Client: The target is a phage tail protein from Nitrosomonadales, or possibly one domain of it. Where does the binder sit?

Consultant: Across a helix and the neighbouring strands. Every structure and binding outcome here is computed, and none is measured experimentally.

Client: The target sequence is: MLTDLVLARITSQVSGLGSTGIAANLAAIKRGTTKFPAVFVVPKNRRGTGNRYMTGVVAQKREVRIQIVMAVRNISGVTGSKAITDIEQLYDLIDGALFGYCPSADHDPMMLESGQMIELRDGECWWVDEYVTAFDRRV

The starting binder, a 93-residue miniprotein, is: SSPREKLRKRLLKAILKALEKEKDKQVIMFIATVGMNVRRLILWAKANGLSVDFDKARKEGEKKYVGKLSPSQAKRFAKILANMLKAFKKIAS

Predicted starting complex, target first:
Amino acid sequence: MLTDLVLARITSQVSGLGSTGIAANLAAIKRGTTKFPAVFVVPKNRRGTGNRYMTGVVAQKREVRIQIVMAVRNISGVTGSKAITDIEQLYDLIDGALFGYCPSADHDPMMLESGQMIELRDGECWWVDEYVTAFDRRV
Amino acid sequence: SSPREKLRKRLLKAILKALEKEKDKQVIMFIATVGMNVRRLILWAKANGLSVDFDKARKEGEKKYVGKLSPSQAKRFAKILANMLKAFKKIAS
Repeated sequence: MLTDLVLARITSQVSGLGSTGIAANLAAIKRGTTKFPAVFVVPKNRRGTGNRYMTGVVAQKREVRIQIVMAVRNISGVTGSKAITDIEQLYDLIDGALFGYCPSADHDPMMLESGQMIELRDGECWWVDEYVTAFDRRV
Repeated sequence: SSPREKLRKRLLKAILKALEKEKDKQVIMFIATVGMNVRRLILWAKANGLSVDFDKARKEGEKKYVGKLSPSQAKRFAKILANMLKAFKKIAS
């Protein structure tokens, strides 16, 4: 659900993407990557925070984390330098699409939490940015 | 080119310079991770009239990655990280 909304936002805002999708793990992403640049959305976790109890209402804020797995391939240049340049441009485009974006009326704006390079070889660069949003649950 | 684009390019060049002699894949990936994240932080800070605490950035990078490295790798990582962030501080000042 959230992953579908986020992928749709990315594909509507970022042009020139090759392989895209929703995946459970890195192995599935690599099997599904046939065209660079690639972008995949991976669900991570939900965490309850900000528990509130009011007369007749129980409320909890729920943080939701997703990972955006990005890959580029550029065999030109020395020692992967062009791939590093290309991955930086890609994650900046993703930031432009997601940072401050509300996936639904009930979700907080998405915020970047962290980023990590997970692979650099053979002219490929793989990067993961983790984004967080939240919604309130009431009963 | 704009001052922001010039800053982006200078910081990226400093990352690549910091890595030019390192051959260990894990050290390269960890330095690149820290460098790219701090670079994003510098660009964001400049856009908002804020500054980056480079001592904090160095300590956080060491805390996150030194334990994942052999003693020899960790020594090189710490040296490269310090030199890269010193260059960043000079470029961003």

Consultant: The target offers a hydrophobic patch around I84, Y91, M117 and W127, bordered by acidic E88, D92 and D129. The binder meets it with its first two helices. Each variant is compared with the working design, the best so far, and every replacement is in the binder.

Client: L12, in the first helix, rests against target T85, while Y65, in the third, grazes target Q116. What's the predicted binding outcome of L12N+Y65S?

Consultant: A reduction, so the starting design stays. N12 hydrogen-bonds to target E88, and S65 makes no lasting contact. The new bond may not repay the lost hydrophobic packing, though either replacement could be responsible.

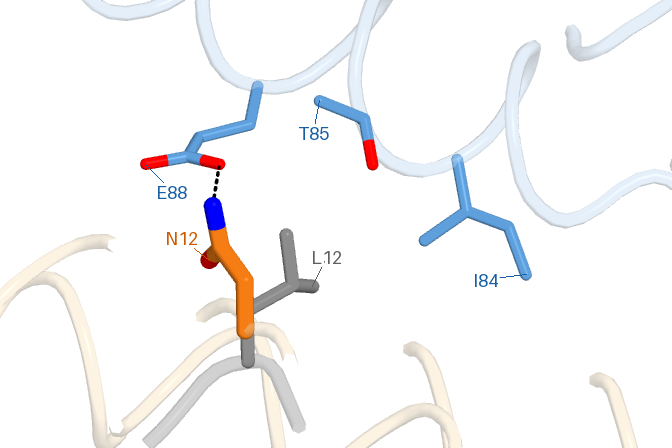
L12N near target I84, T85 and E88, with the old side chain gray, the new one orange and target residues blue. Throughout, dashed lines are the polar contacts of just the one model drawn; some don't hold up in repeat predictions, and the text doesn't count them.

Client: In the second helix, M36 nestles among target I84, E88, Y91 and W127, and R39 forms a salt bridge with target E88. Does M36Q+R39M tend to improve or spoil binding?

Consultant: It is predicted to spoil it badly, leaving no reliable binding arrangement. Putting a polar amide in the hydrophobic patch and removing a positive charge are both plausible causes.

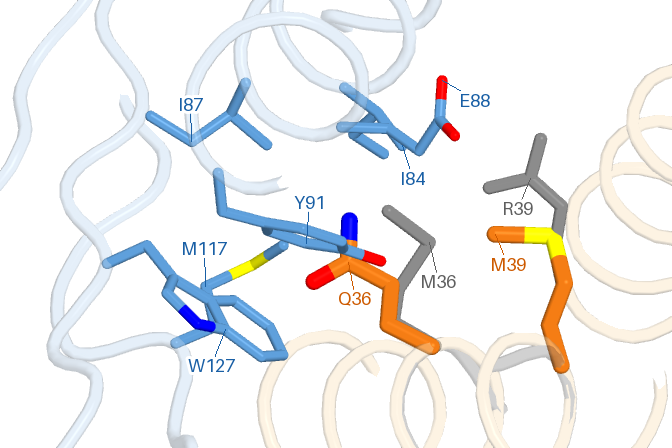
M36Q+R39M overlaid on the earlier pose, near target I84, E88, Y91 and W127.

Client: L12 contacts target T85, and second-helix K25 lies near target R121, a like charge. Does L12I+K25E outperform the working design?

Consultant: No, it is predicted to underperform. E25 gains a salt bridge with target R121, while I12 leans on target E88 instead of T85. Branched isoleucine may fit less well than leucine; an attractive new charge pair does not guarantee an overall gain.

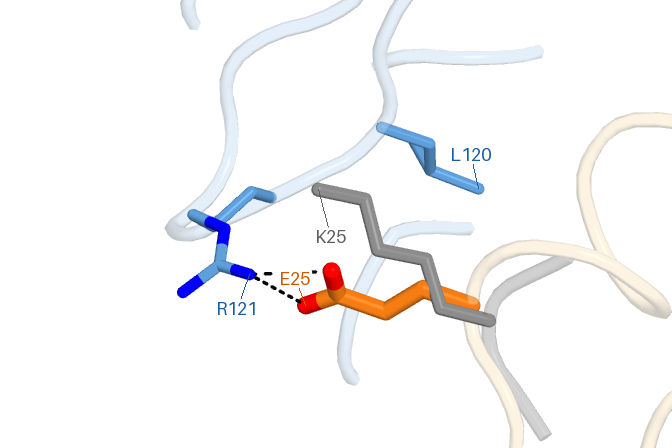
K25E beside target L120 and R121.

Client: First-helix R8 forms salt bridges with target E88 and D92, and R39 with E88. Should R8Y+R39K be considered a downgrade?

Consultant: Yes, a predicted downgrade. K39 keeps its bridge, but binder M36 loses contact with target E88. Y8 touches both acids and hydrogen-bonds to D92, which is probably a poor exchange for two salt bridges.

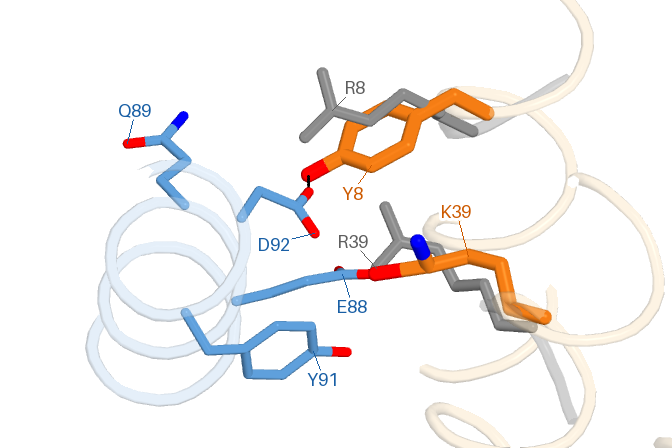
R8Y+R39K beside target E88, Q89, Y91 and D92.

Client: First-helix L16 lies against target S81 and I84, and M36 occupies the hydrophobic patch. What consequence does L16T+M36F have?

Consultant: Predicted binding becomes stronger, and this is now the working design. F36 keeps methionine's four target partners, T16 only brushes target T85, and binder I28 and M29 now reach target L120. A rigid ring may suit the aromatic surroundings, though the two replacements cannot be credited separately.

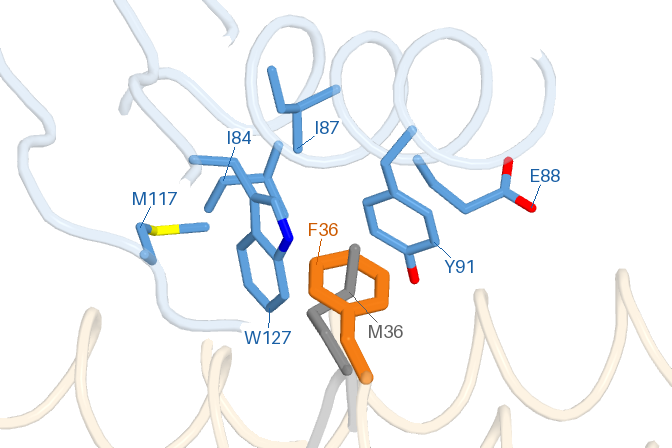
M36F among target I84, E88, Y91 and W127.

Client: In the second helix, A32 touches target M117, and N37 hydrogen-bonds to the backbone of target G115. Will the target be bound less tightly after A32P+N37S?

Consultant: Yes, much less tightly by prediction, with no convincing placement. Proline probably disrupts the helix, and serine may be too short to reach that backbone.

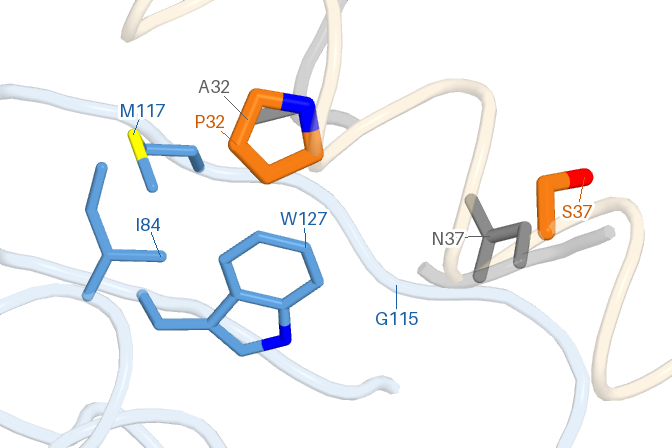
A32P+N37S near target I84, G115, M117 and W127.

Client: K25 skims target L120 and R121, while second-helix M29 stretches along target M117 to L120. What's the binding outcome of K25R+M29G?

Consultant: A large predicted reduction, with the binder's position left uncertain. Glycine removes the whole side chain covering that strand and favors helices poorly, making it the likelier cause.

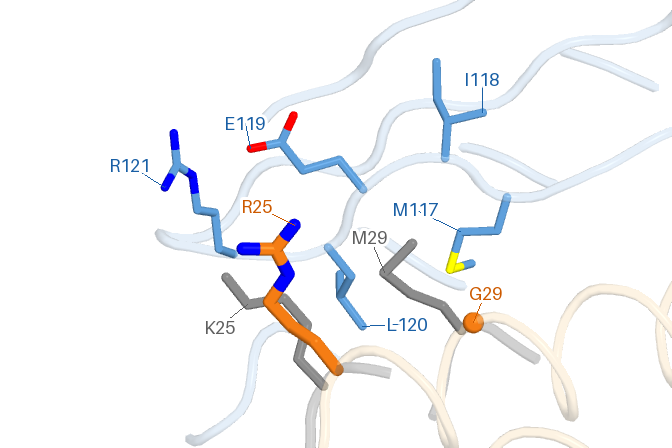
K25R+M29G along target M117 to R121.

Client: M29 covers that target strand, and N37 bonds to target G115. Does M29N+N37D tend to improve or spoil binding?

Consultant: It spoils predicted binding severely, and no dependable complex emerges. Asparagine is short and polar for methionine's role, while aspartate cannot donate a side-chain hydrogen bond to a backbone carbonyl. Either could matter.

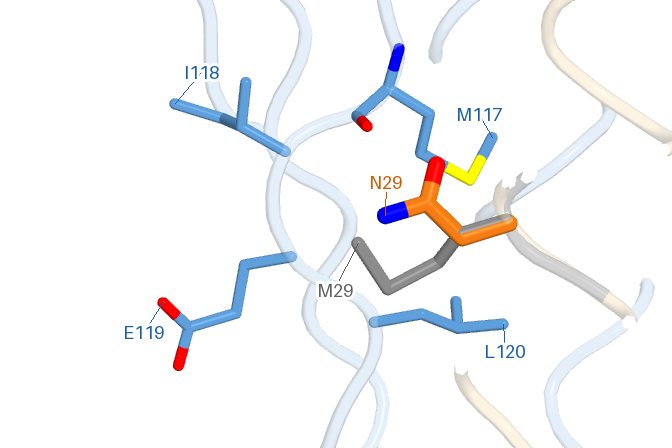
M29N overlaid on the earlier pose, along target M117 to L120.

Client: First-helix K9 has no regular target partner, and R39 pairs with target E88. Does K9Q+R39K outperform the working design?

Consultant: Yes, it outperforms in the predictions, and both replacements carry forward. Q9 stays clear of the target. K39 keeps the salt bridge and adds a hydrogen bond to target Y91, which may explain the gain. It also suggests that R8Y was the liability when paired with R39K earlier.

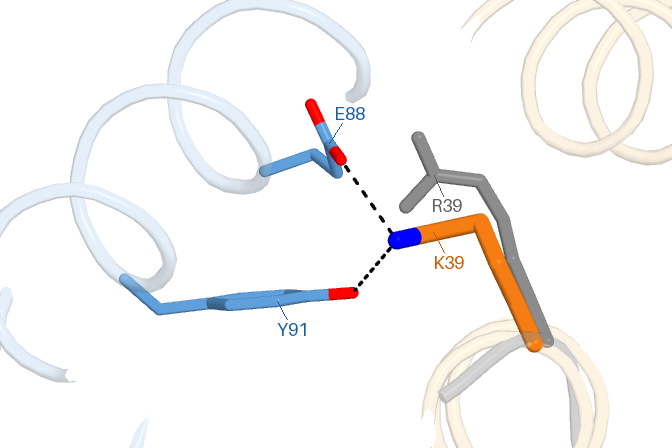
R39K beside target E88 and Y91.

Client: R8 bridges target E88 and D92, while E22, in a loop, has no consistent contact. Is R8E+E22R a downgrade?

Consultant: Yes, a steep predicted downgrade, without a trustworthy pose. Glutamate at binder position 8 would face two acids, probably turning attraction into repulsion.

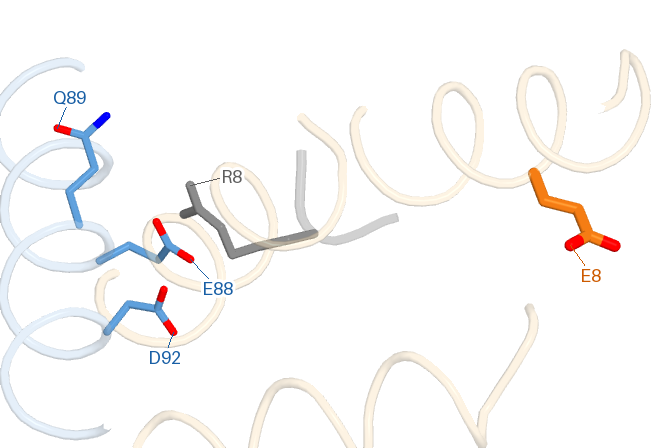
R8E overlaid on the earlier pose, near target E88, Q89 and D92.

Client: T16 brushes target T85, and F36 fills the hydrophobic patch. What consequence does T16A+F36L have?

Consultant: Essentially none for predicted binding, so the working design stays. A16 grazes target S81. L36 keeps the same partners, and its backbone hydrogen-bonds to target Y91. Binder R8 loses its bridge to target D92, L12 its contact with target T85, and K39 its bond to target Y91. Even so, position 36 apparently need not be aromatic.

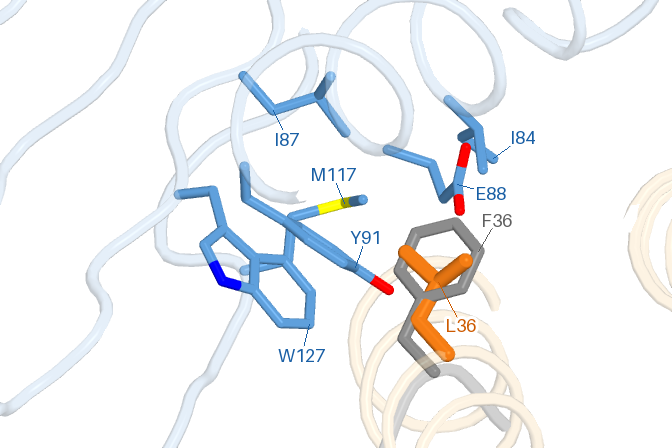
F36L among target I84, E88, Y91 and W127.

Client: K39 engages target E88 and Y91. Its neighbour R40 lies against target Y91 and L112 and forms a salt bridge with target D129. Will the target be bound less tightly after K39F+R40V?

Consultant: Yes, far less tightly by prediction, with no credible docking. Both positive charges disappear, and hydrophobic side chains presumably cannot satisfy the acids bordering the patch.

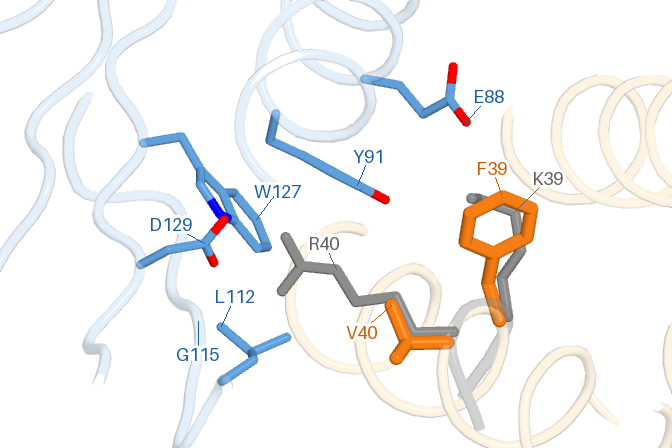
K39F+R40V overlaid on the earlier pose, near target E88, Y91 and D129.

Client: F36 sits in the patch, and R40 reaches target D129. What's the binding outcome of F36Y+R40L?

Consultant: A sharp predicted reduction, and the arrangement becomes unreliable. Leucine cannot form the salt bridge, and tyrosine's hydroxyl may be awkward to bury.

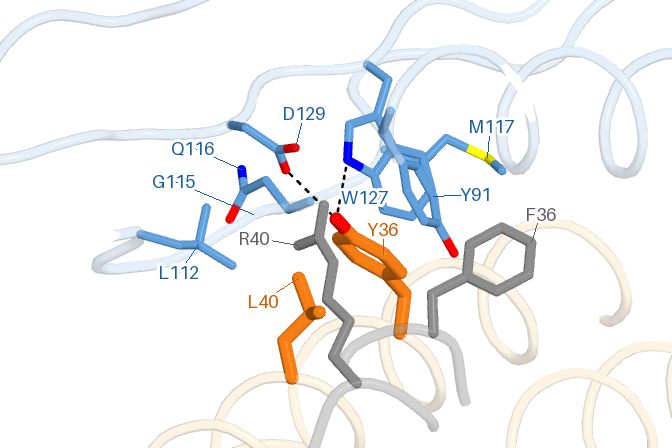
F36Y+R40L near target Y91, L112, W127 and D129.

Client: Loop residue K23 barely reaches target T79, and second-helix I28 rests on target L120. Does K23I+I28M tend to improve or spoil binding?

Consultant: It spoils predicted binding heavily, with no well-defined complex. These modest contacts do not explain so large an effect.

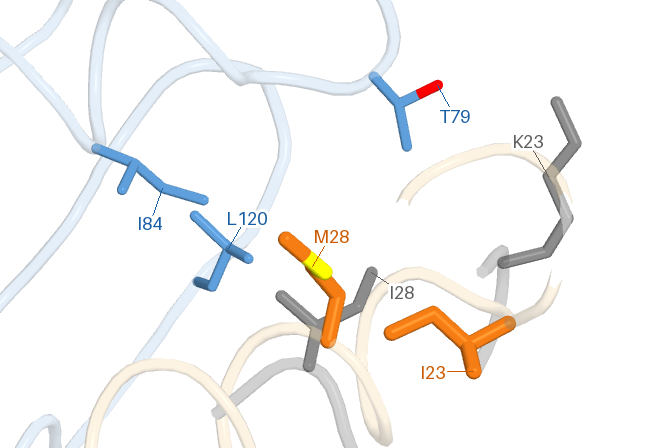
K23I+I28M overlaid on the earlier pose, near target T79, I84 and L120.

Client: K23 skims target T79, and K39 engages target E88 and Y91. Does K23I+K39L outperform the working design?

Consultant: No, it is predicted to underperform by far, without a secure placement. Leucine can make neither of K39's polar interactions. However, K23I appears in both this variant and the previous one, so it may contribute too.

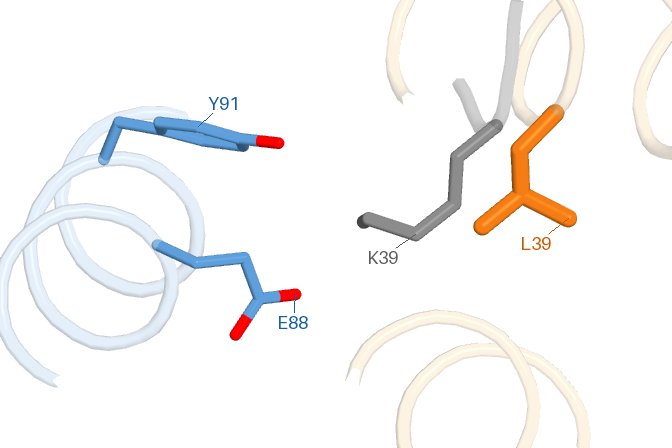
K39L overlaid on the earlier pose, beside target E88 and Y91.

Client: P3, early in the first helix, makes no sustained target contact, and A32 touches target M117. Is P3A+A32V a downgrade?

Consultant: No, a predicted upgrade, and it becomes the working design. A3 remains away from the target, while V32 touches both target M117 and I84. Binder T33 gains contact with target W127, and F36 with target I87. Valine plausibly fills space that alanine leaves empty, though P3A may also help.

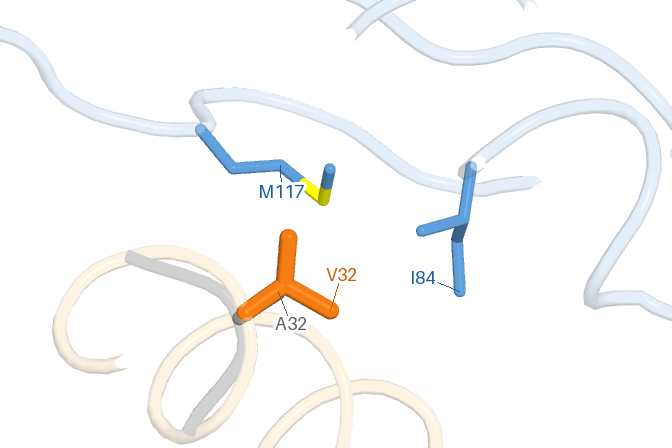
A32V beside target I84 and M117.

Client: K25 grazes target L120 and R121, and F36 now contacts target I84, I87, E88, Y91 and W127. What consequence does K25N+F36E have?

Consultant: Predicted binding becomes much weaker. N25 just brushes target L120. E36 hydrogen-bonds to target Y91 and still touches W127, but loses both isoleucines and sits near negatively charged E88. Binder R4 and R8 lose contacts with target D92, and I28 with target L120. Repulsion and lost hydrophobic packing are the likely causes.

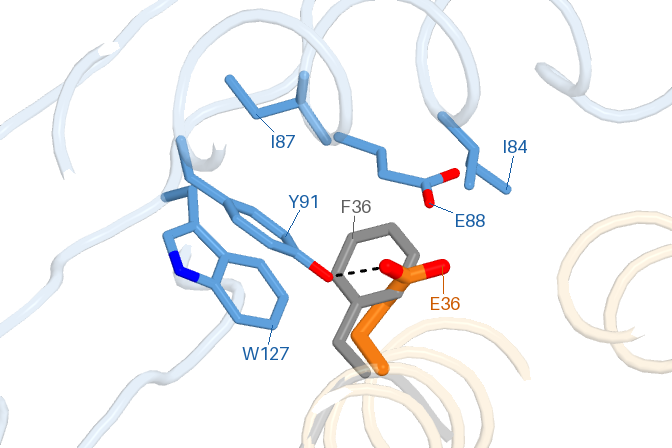
F36E among target I84, I87, E88, Y91 and W127.

Client: F36 has those five target partners, and R40 contacts target Y91, L112 and D129. Will the target be bound less tightly after F36Y+R40T?

Consultant: Yes, far less tightly by prediction, with no dependable pose. Threonine lacks arginine's reach and charge. Since F36Y accompanies the loss of R40 both times, tyrosine's own effect remains unknown.

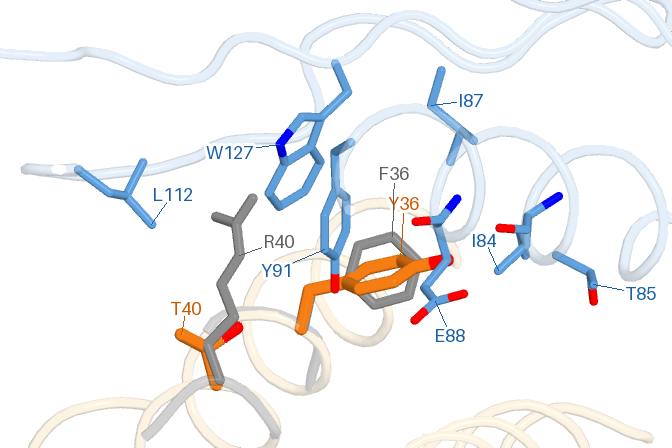
F36Y+R40T overlaid on the earlier pose, near target I84, E88, Y91, L112 and W127.

Client: Which design comes out best overall?

Consultant: The one carrying P3A+K9Q+L16T+A32V+M36F+R39K. It is predicted to bind far better than the start, with a confidently modelled interface.

Its sequence is: SSAREKLRQRLLKAITKALEKEKDKQVIMFIVTVGFNVKRLILWAKANGLSVDFDKARKEGEKKYVGKLSPSQAKRFAKILANMLKAFKKIAS

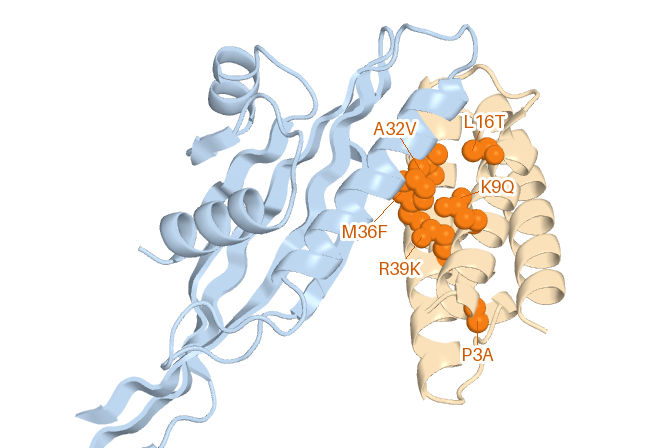
The final complex, with the target pale blue, the binder pale orange and side chains differing from the start as orange spheres.

Client: What does this target want from a binder?

Consultant: The predictions favor a hydrophobic centre with positive edges, though paired replacements leave individual roles inferred. On the binder's second helix, they favor phenylalanine at 36, or possibly leucine, against target I84, Y91 and W127. Valine at 32 spans target I84 and M117, while I28 and M29 cover the target strand around L120. Binder T33 and N37 add hydrogen bonds to the target backbone at M117 and G115, and L12 covers target T85.

Around that centre, they favor binder R8 facing target E88 and D92, supported by R4, with K39 facing target E88 and Y91, and R40 facing target D129. They disfavor removing or reversing the charges at binder positions 8, 39 and 40, putting glutamine or glutamate at 36, shortening the side chain at 29, and placing proline within the second helix.